The starting design is an 81-residue minibinder that lays its first and third helices against the target, a 23S rRNA (pseudouridine1915-N3)-methyltransferase from the DPANN group.

Target sequence: MKVRVFCVGRLKEEFYREACAEYVKRLNRVEVIELRDSTPEGEAEEILKRLKDDFLVVLDETGEEKTSEGFAQFIGGRSGGITFVIGGPDGTSDKLKKRANLMMSMSKMTFPHELARLVLLEQVYRAQMINQNRKYHR

Starting binder: GFKKFFAALYDLAKELKDNSANKEDAEKLAKRFRSRLDLLEDEFASDSDSGSSTIDRVSAMLDILRDFLDEYEALKEEEQS

The predicted pose of the binder on its target:
Amino acid sequence: MKVRVFCVGRLKEEFYREACAEYVKRLNRVEVIELRDSTPEGEAEEILKRLKDDFLVVLDETGEEKTSEGFAQFIGGRSGGITFVIGGPDGTSDKLKKRANLMMSMSKMTFPHELARLVLLEQVYRAQMINQNRKYHR
Amino acid sequence: GFKKFFAALYDLAKELKDNSANKEDAEKLAKRFRSRLDLLEDEFASDSDSGSSTIDRVSAMLDILRDFLDEYEALKEEEQS
């Protein structure tokens, strides 16, 4: 299973850089791709050019919420690649949302984009641990 | 390092309180969340820091956050029912 995460912008705070890097180091088959902060439409064009045949998940507070176990089942049940998108400050374009195979929410509260990235990476790690019956999830 | 992350989590609690129709329940929730974060921050400041990895610390903080968000959603559902 291959996972890609498109993120708009870079991590400014050292804590977020260190924490996200630690999760990425421990994750299997996960790539994080930072896009330049531009317009939602320009960001969408860049993502769609690189998407290939991946299952596209757009993170948005209006999307479907999943438990950690439900997320692990979602990740483990996919045979192809999954691409997650965390939009920038102006959100994601309607074009990208219409193309999405799944709109997913981590919370009805709006997360700052750096926190959203950390939360997603931690959830992917937790899902891998659940699917491998390794201790982490409690 | 972790001070700014704790600050971000405290800001989320303030947002919940400011956006809730039931101020009393929202205040109780925010207070419990802040208390759990304060205790965790004290733990990070102790000598046990040498025994805890970044993953363990982030996991603990996010567990507290997820519990808070679950309670917040339950509160919101009661307000809307």
């Amino acid at each position: 299973m291959k996972v890609r995460v498109f993120c708009v912008g870079r991590l400014k705070e050292e804590f977020y850089r260190e924490a996200c890097a630690e999760y990425v180091k421990r994750l299997n088959r996960v790539e994080v791709i930072e896009l330049r902060d531009s317009t939602p439409e320009g960001e969408a064009e860049e993502i769609l050019k690189r998407l290939k045949d991946d299952f596209l998940v757009v993170l948005d507070e209006t999307g479907e919420e999943k438990t950690s176990e439900g997320f692990a089942q979602f990740i483990g049940g996919r045979s192809g690649g999954i691409t997650f998108v965390i939009g920038g400050p102006d959100g994601t374009s309607d074009k990208l949302k219409k193309r999405a195979n799944l709109m997913m929410s981590m919370s009805k509260m709006t997360f700052p984009h750096e926190l959203a990235r950390l939360v997603l990476l931690e959830q992917v790690y937790r899902a891998q641990m659940i699917n491998q019956n390794r201790k982490y999830h409690r | 390092g972790f001070k700014k992350f704790f600050a971000a989590l405290y800001d989320l609690a303030k947002e919940l309180k400011d956006n809730s129709a039931n101020k009393e329940d929202a205040e109780k929730l925010a207070k419990r969340f802040r208390s759990r974060l304060d205790l965790l921050e004290d733990e990070f400041a102790s000598d046990s820091d040498s025994g805890s990895s970044t993953i363990d610390r982030v996991s603990a903080m996010l567990d507290i956050l997820r519990d808070f968000l679950d309670e917040y959603e339950a509160l919101k559902e009661e307000e809307q029912s």

On helix 1, binder Phe5 meets target Phe15, Tyr16, Leu115 and Leu118. On helix 3, binder Ile55, Val58 and Leu62 cover a stretch including target Tyr23, Leu118 and Val119. Salt bridges join binder Lys4, Asp63 and Arg66 to target Glu13, Arg126 and Glu122, respectively. All structures and binding effects here are predicted by computation, and none is measured.

## Trial 1

Q: What do Leu65→His, Phe68→Asp and Glu73→Asn, all on binder helix 3, do together?

A: They are predicted to weaken binding greatly. Leu65 originally grazes target Phe111 and Val119, Phe68 has no lasting partner, and Glu73 lies near the like-charged target Glu65. The variant cannot be placed reliably, so its contacts offer no explanation. Losing two hydrophobic side chains may unsettle the binder.

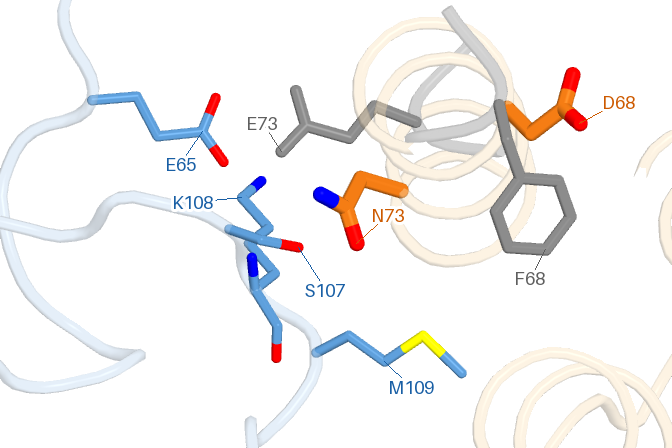
Glu73→Asn and Phe68→Asp with target Glu65, Ser107, Lys108 and Met109; old side chains are gray, new ones orange and target residues blue. These views use one predicted model apiece and draw its polar contacts as dashes; the discussion ignores those that don't recur across predictions.

## Trial 2

Q: How does the starting design fare with Val58→Phe, Leu62→Ala and Leu69→Arg?

A: It becomes a poorer predicted binder. Phe58 trades target Leu118 for Ala19, and the small Ala62 loses target Val119. Arg69 leaves target Met109 and Phe111 to hydrogen-bond with the backbone of Met106, and binder Arg66 loses its salt bridge. Reduced hydrophobic contact may be the cost, though no replacement is isolated.

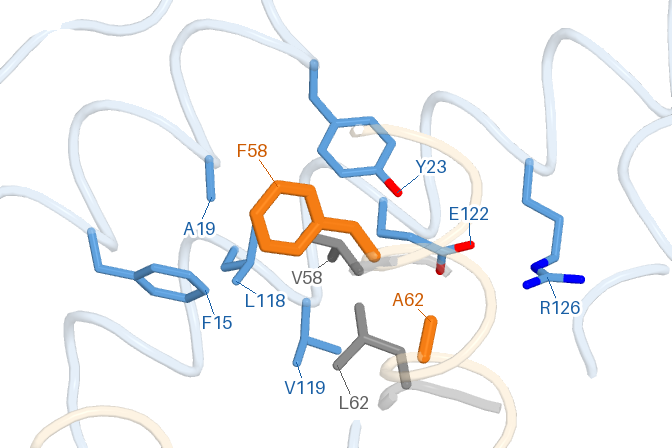
Val58→Phe and Leu62→Ala with target Phe15, Ala19, Tyr23, Leu118 and Val119.

## Trial 3

Q: What happens with Phe2→Asp, near the start of helix 1?

A: Predicted binding is essentially unchanged. Asp2 touches target Phe15 as the ring did, and binder Met61 now reaches it too. An aromatic side chain seems unnecessary here. The starting design remains the working design.

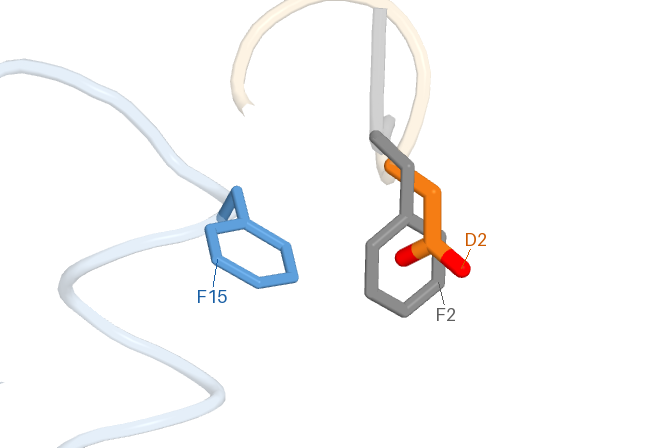
Phe2→Asp beside target Phe15.

## Trial 4

Q: What comes of Ser20→Leu, in a loop, with Arg66→Tyr on helix 3?

A: The pair is predicted to strengthen binding and enters the working design. Arg66 formed a salt bridge with target Glu122 but sat near the positive Arg126. Tyr66 rests against target Val119 and Glu122 and hydrogen-bonds to Glu122 and Gln123. A neutral ring with a hydroxyl plausibly suits this mixed surface. Position 20 stays clear of the target, so tyrosine is the likelier contributor, though it is not tested alone.

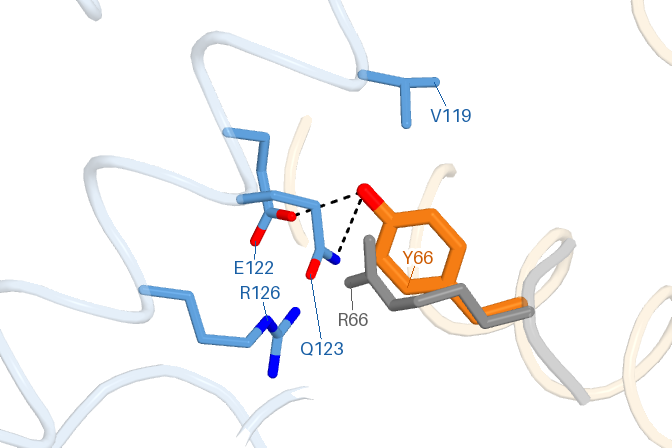
Arg66→Tyr among target Val119, Glu122, Gln123 and Arg126.

## Trial 5

Q: What does Val58→Ile, one carbon more on helix 3, do?

A: The calculation has no real preference, and valine stays. Both side chains meet target Ala19, Tyr23 and Leu118, suggesting that either branched aliphatic residue fits.

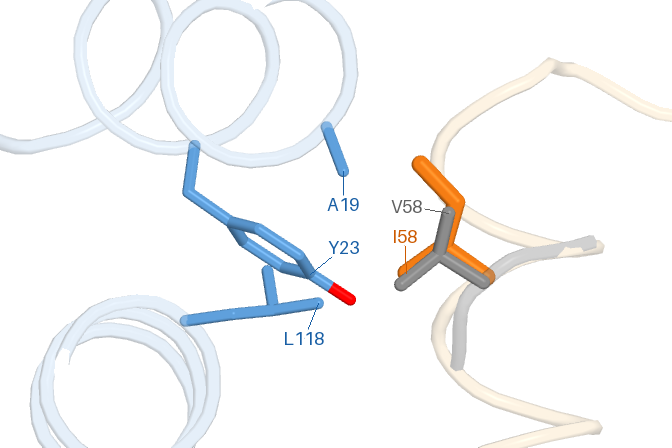
Val58→Ile against target Ala19, Tyr23 and Leu118.

## Trial 6

Q: And Ala60→Met, on the same helix?

A: Predicted binding holds level, and alanine is kept. Ala60 only brushes target His137, and Met60 finds no consistent partner, so the extra length apparently goes unused.

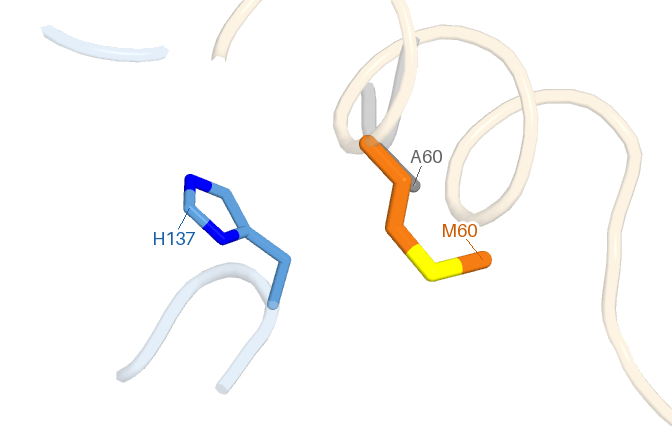
Ala60→Met near target His137.

## Trial 7

Q: How does the complex respond to Ile55→Asp with Asp67→Trp?

A: These replacements are predicted to destabilize it. Ile55 lay against target Glu22, Tyr23 and Arg26, whereas Asp55 makes no lasting contact and the binder sits differently. Neither residue at position 67 engages the target. A short, charged side chain at 55 may forfeit an anchor, although the tryptophan could also matter.

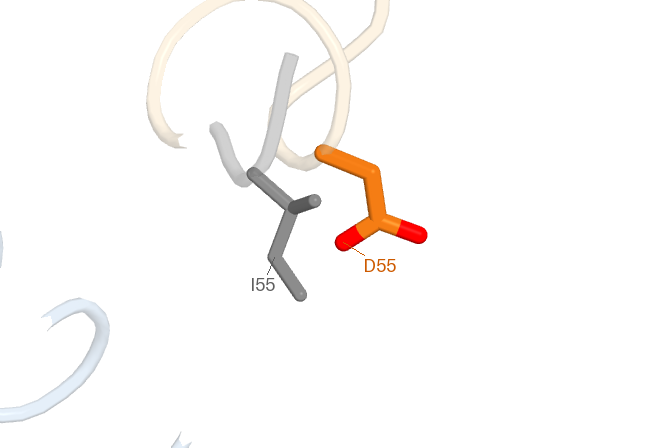
Ile55→Asp, with the old binder laid onto the new pose and no target residue near enough to draw.

## Trial 8

Q: What follows from Gly1→Asn and Ser53→Glu, both in loops, plus Ser59→Pro in helix 3?

A: The set is strongly disfavored by the calculation. Position 1 still skims target Phe15, while Glu53 loses a faint contact with target Arg26. Pro59 keeps target Tyr136 but drops His137, and binder Thr54 and Val58 also lose contacts. Proline lacks the backbone hydrogen that a helix needs, making distortion a plausible cause.

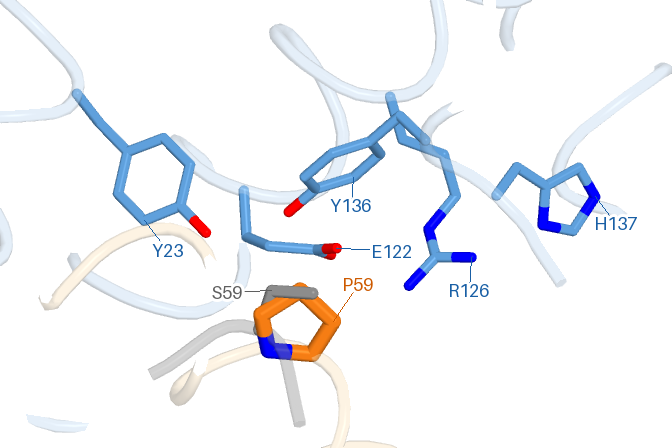
Ser59→Pro with target Tyr23, Tyr136 and His137.

## Trial 9

Q: What about Thr54→Val, Asp63→His and Glu73→Pro, spread along helix 3?

A: They are predicted to diminish binding sharply. Val54 keeps target Glu22 and adds Glu18. His63 hydrogen-bonds to target Arg138, giving up the aspartate's salt bridge to Arg126 and hydrogen bond to His137. Pro73 escapes target Glu65 but finds no partner. Another helical proline and the lost Arg126 link are both suspects.

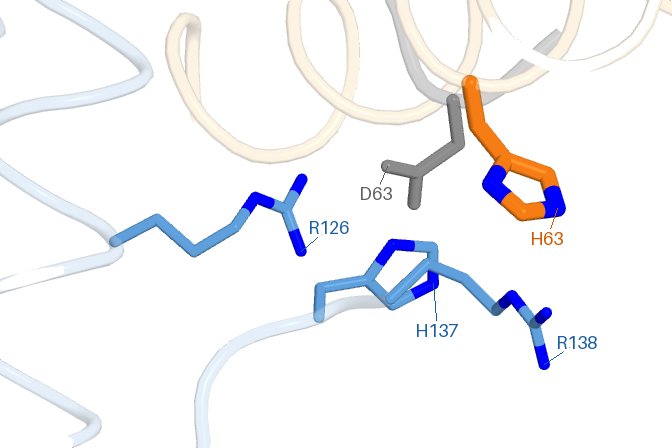
Asp63→His with target Arg126, His137 and Arg138.

## Trial 10

Q: What does adding a hydroxyl through Phe5→Tyr do on helix 1?

A: The result is a poorer predicted binder. The ring keeps target Phe15 but exchanges Leu118 for Tyr16. With no hydrogen bond to the target appearing, the polar tip probably fits this hydrophobic patch poorly.

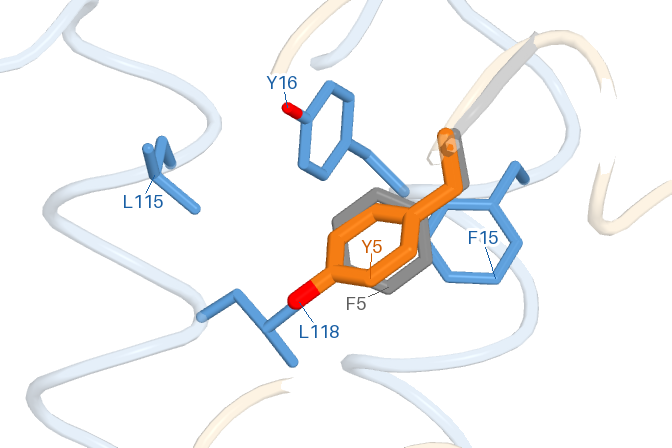
Phe5→Tyr with target Phe15, Tyr16, Leu115 and Leu118.

## Trial 11

Q: Where do Ile55→His, Asp56→Glu and Asp63→Asn leave the design?

A: Predicted binding is about the same, and none is kept. His55 retains target Tyr23 and Arg26, losing Glu22 but adding Tyr125 and Tyr136. Glu56 drops a slight contact with target His137. Asn63 holds target Arg126 by a hydrogen bond in place of the salt bridge, and removes a negative charge near Glu122. Charge at 63 may therefore be dispensable, unless the replacements offset one another.

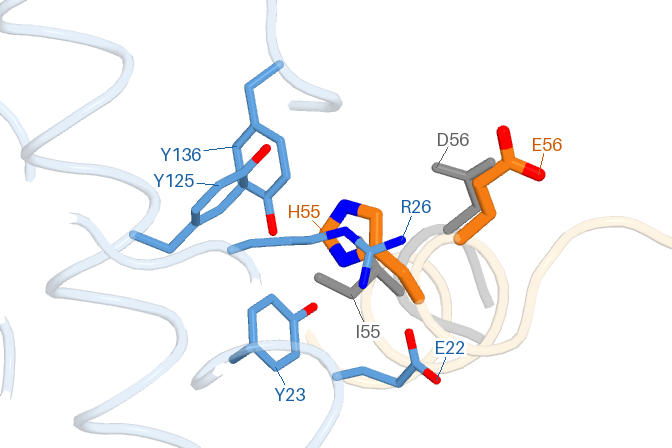
Ile55→His and Asp56→Glu with target Tyr23, Arg26, Tyr125 and Tyr136.

## Trial 12

Q: What is the effect of Ala8→Leu on helix 1, with Ile55→Leu and Leu69→Asp on helix 3?

A: The combination is predicted to boost binding, and all three join the working design. Leu8 presses against target Tyr16, which alanine hardly reached. Leu55 keeps target Tyr23 and Arg26 but releases Glu22. Asp69 loses target Phe111, stays beside Met109 and hydrogen-bonds to Ser107. Binder Phe5, Leu62 and Leu65 gain target Leu115, Leu118 and Phe111, respectively. Fuller packing and the new hydrogen bond may both help, but their shares are unknown.

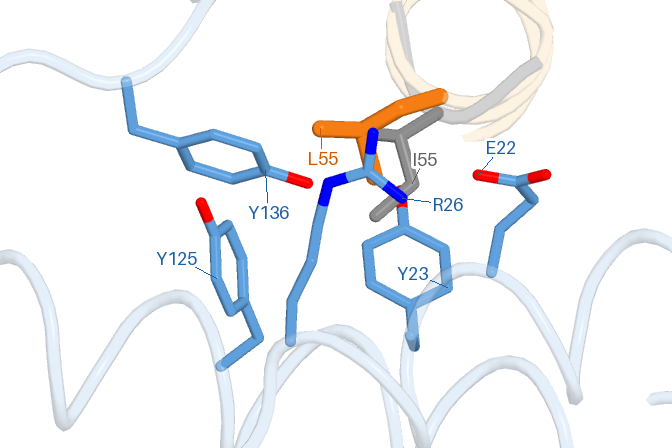
Ile55→Leu with target Glu22, Tyr23 and Arg26.

## Trial 13

Q: How do Ala60→Glu and Asp63→Trp fare on helix 3?

A: They are predicted to weaken binding. Position 60 has no stable contact before or after. Trp63 lies against target Arg126, Tyr136 and His137, but the salt bridge is gone. Given the asparagine variant, a small polar partner for Arg126 seems preferable to bulk, though Glu60 may contribute.

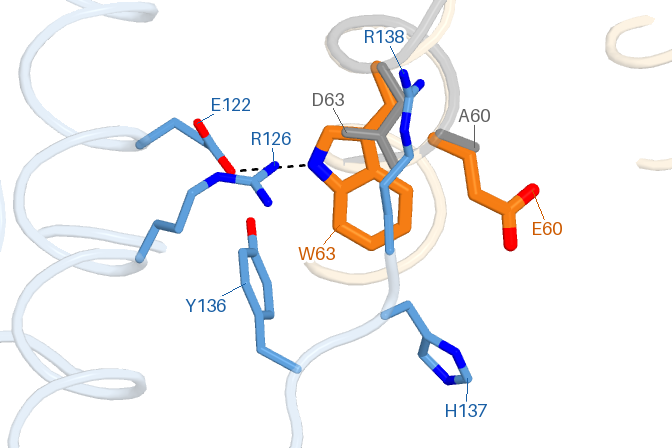
Asp63→Trp and Ala60→Glu with target Arg126, Tyr136, His137 and Arg138.

## Trial 14

Q: What does Leu65→Tyr do by itself?

A: It is predicted to destabilize the complex severely. Leu65 sits against target Phe111 and Leu115. Tyr65 keeps Phe111 and hydrogen-bonds to target Ser107, but loses Leu115, while binder Asp69 leaves target Met109. The site probably prefers an aliphatic side chain to a polar ring, consistent with the histidine variant in trial 1.

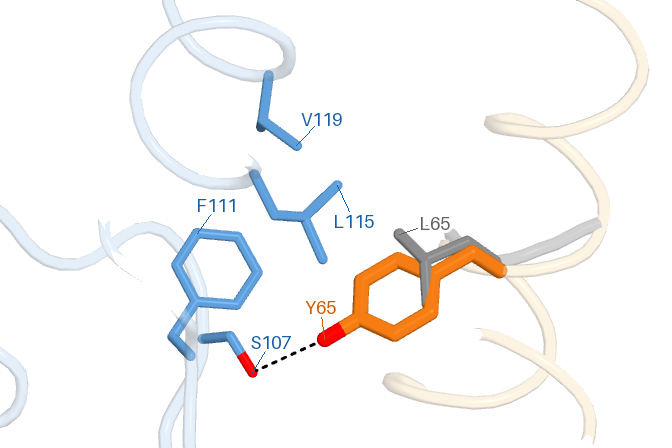
Leu65→Tyr among target Ser107, Phe111, Leu115 and Val119.

## Trial 15

Q: What happens with Leu16→Met on helix 1?

A: This is a better predicted binder and becomes the working design. Both side chains touch target Met109. Elsewhere, binder Leu8 gains target Leu115 and binder Asp69 loses Met109. Flexible methionine may settle more comfortably against this target loop, but the contacts alone do not explain the gain.

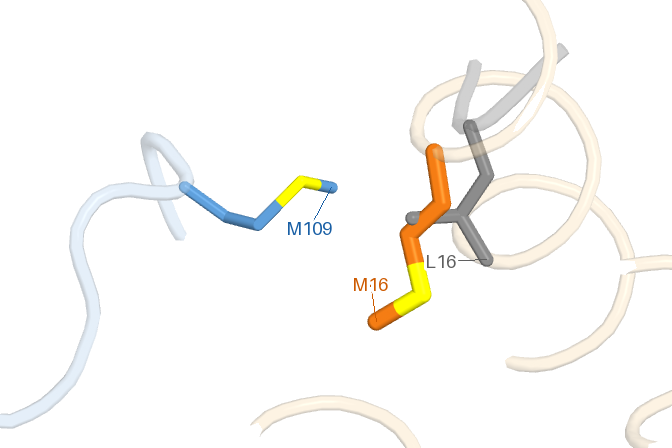
Leu16→Met beside target Met109.

## Trial 16

Q: What do Phe5→Ile and Asn19→Thr on helix 1, with Asp56→Arg on helix 3, produce?

A: Predicted binding scarcely moves, and the working design stands. Ile5 keeps target Phe15 and swaps Leu118 for Tyr16. Tyrosine made the same swap, so polarity may explain its penalty better than the lost contact does, although companion replacements blur the comparison. Position 19 stays off the target, and Arg56 exchanges a glancing contact with target His137 for contact with Arg138.

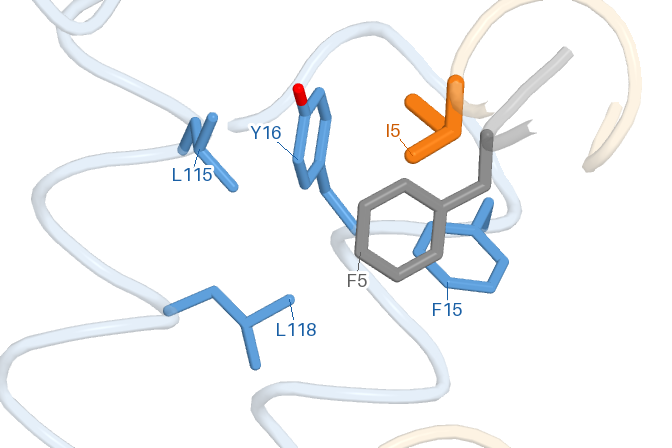
Phe5→Ile with target Phe15, Tyr16, Leu115 and Leu118.

## The resulting design

The best design comes from trial 15 and carries Ala8→Leu, Leu16→Met, Ser20→Leu, Ile55→Leu, Arg66→Tyr and Leu69→Asp. It is a far better predicted binder than the start, and its interface is modelled with confidence.

Final binder: GFKKFFALLYDLAKEMKDNLANKEDAEKLAKRFRSRLDLLEDEFASDSDSGSSTLDRVSAMLDILYDFDDEYEALKEEEQS

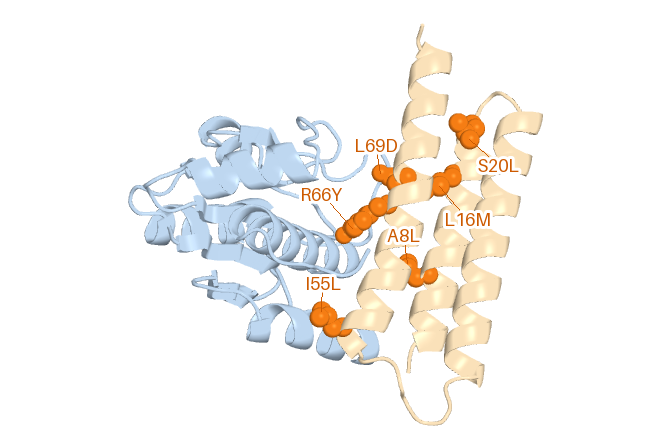
The whole final complex, with the target pale blue, the binder pale orange and side chains that differ from the start as orange spheres.

## What this target wants

The predictions favor a nonpolar center. Binder Phe5 and Leu8 cover target Phe15, Tyr16, Leu115 and Leu118, and Met16 meets target Met109. Along helix 3, they favor leucine at 55 against target Tyr23 and Arg26, valine or isoleucine at 58, and leucines at 62 and 65, facing target Leu118 and Phe111, respectively.

Around that center, the favored design supplies polar partners: Tyr66 for target Glu122 and Gln123, Asp69 for target Ser107, and Asp63 for target Arg126, where asparagine may also serve.

The clearest things to avoid are tyrosine at binder position 65 and, less severely, at 5. Proline within helix 3, aspartate at 55, alanine at 62 and rings at 58 or 63 also appear in disfavored designs, though always alongside other replacements.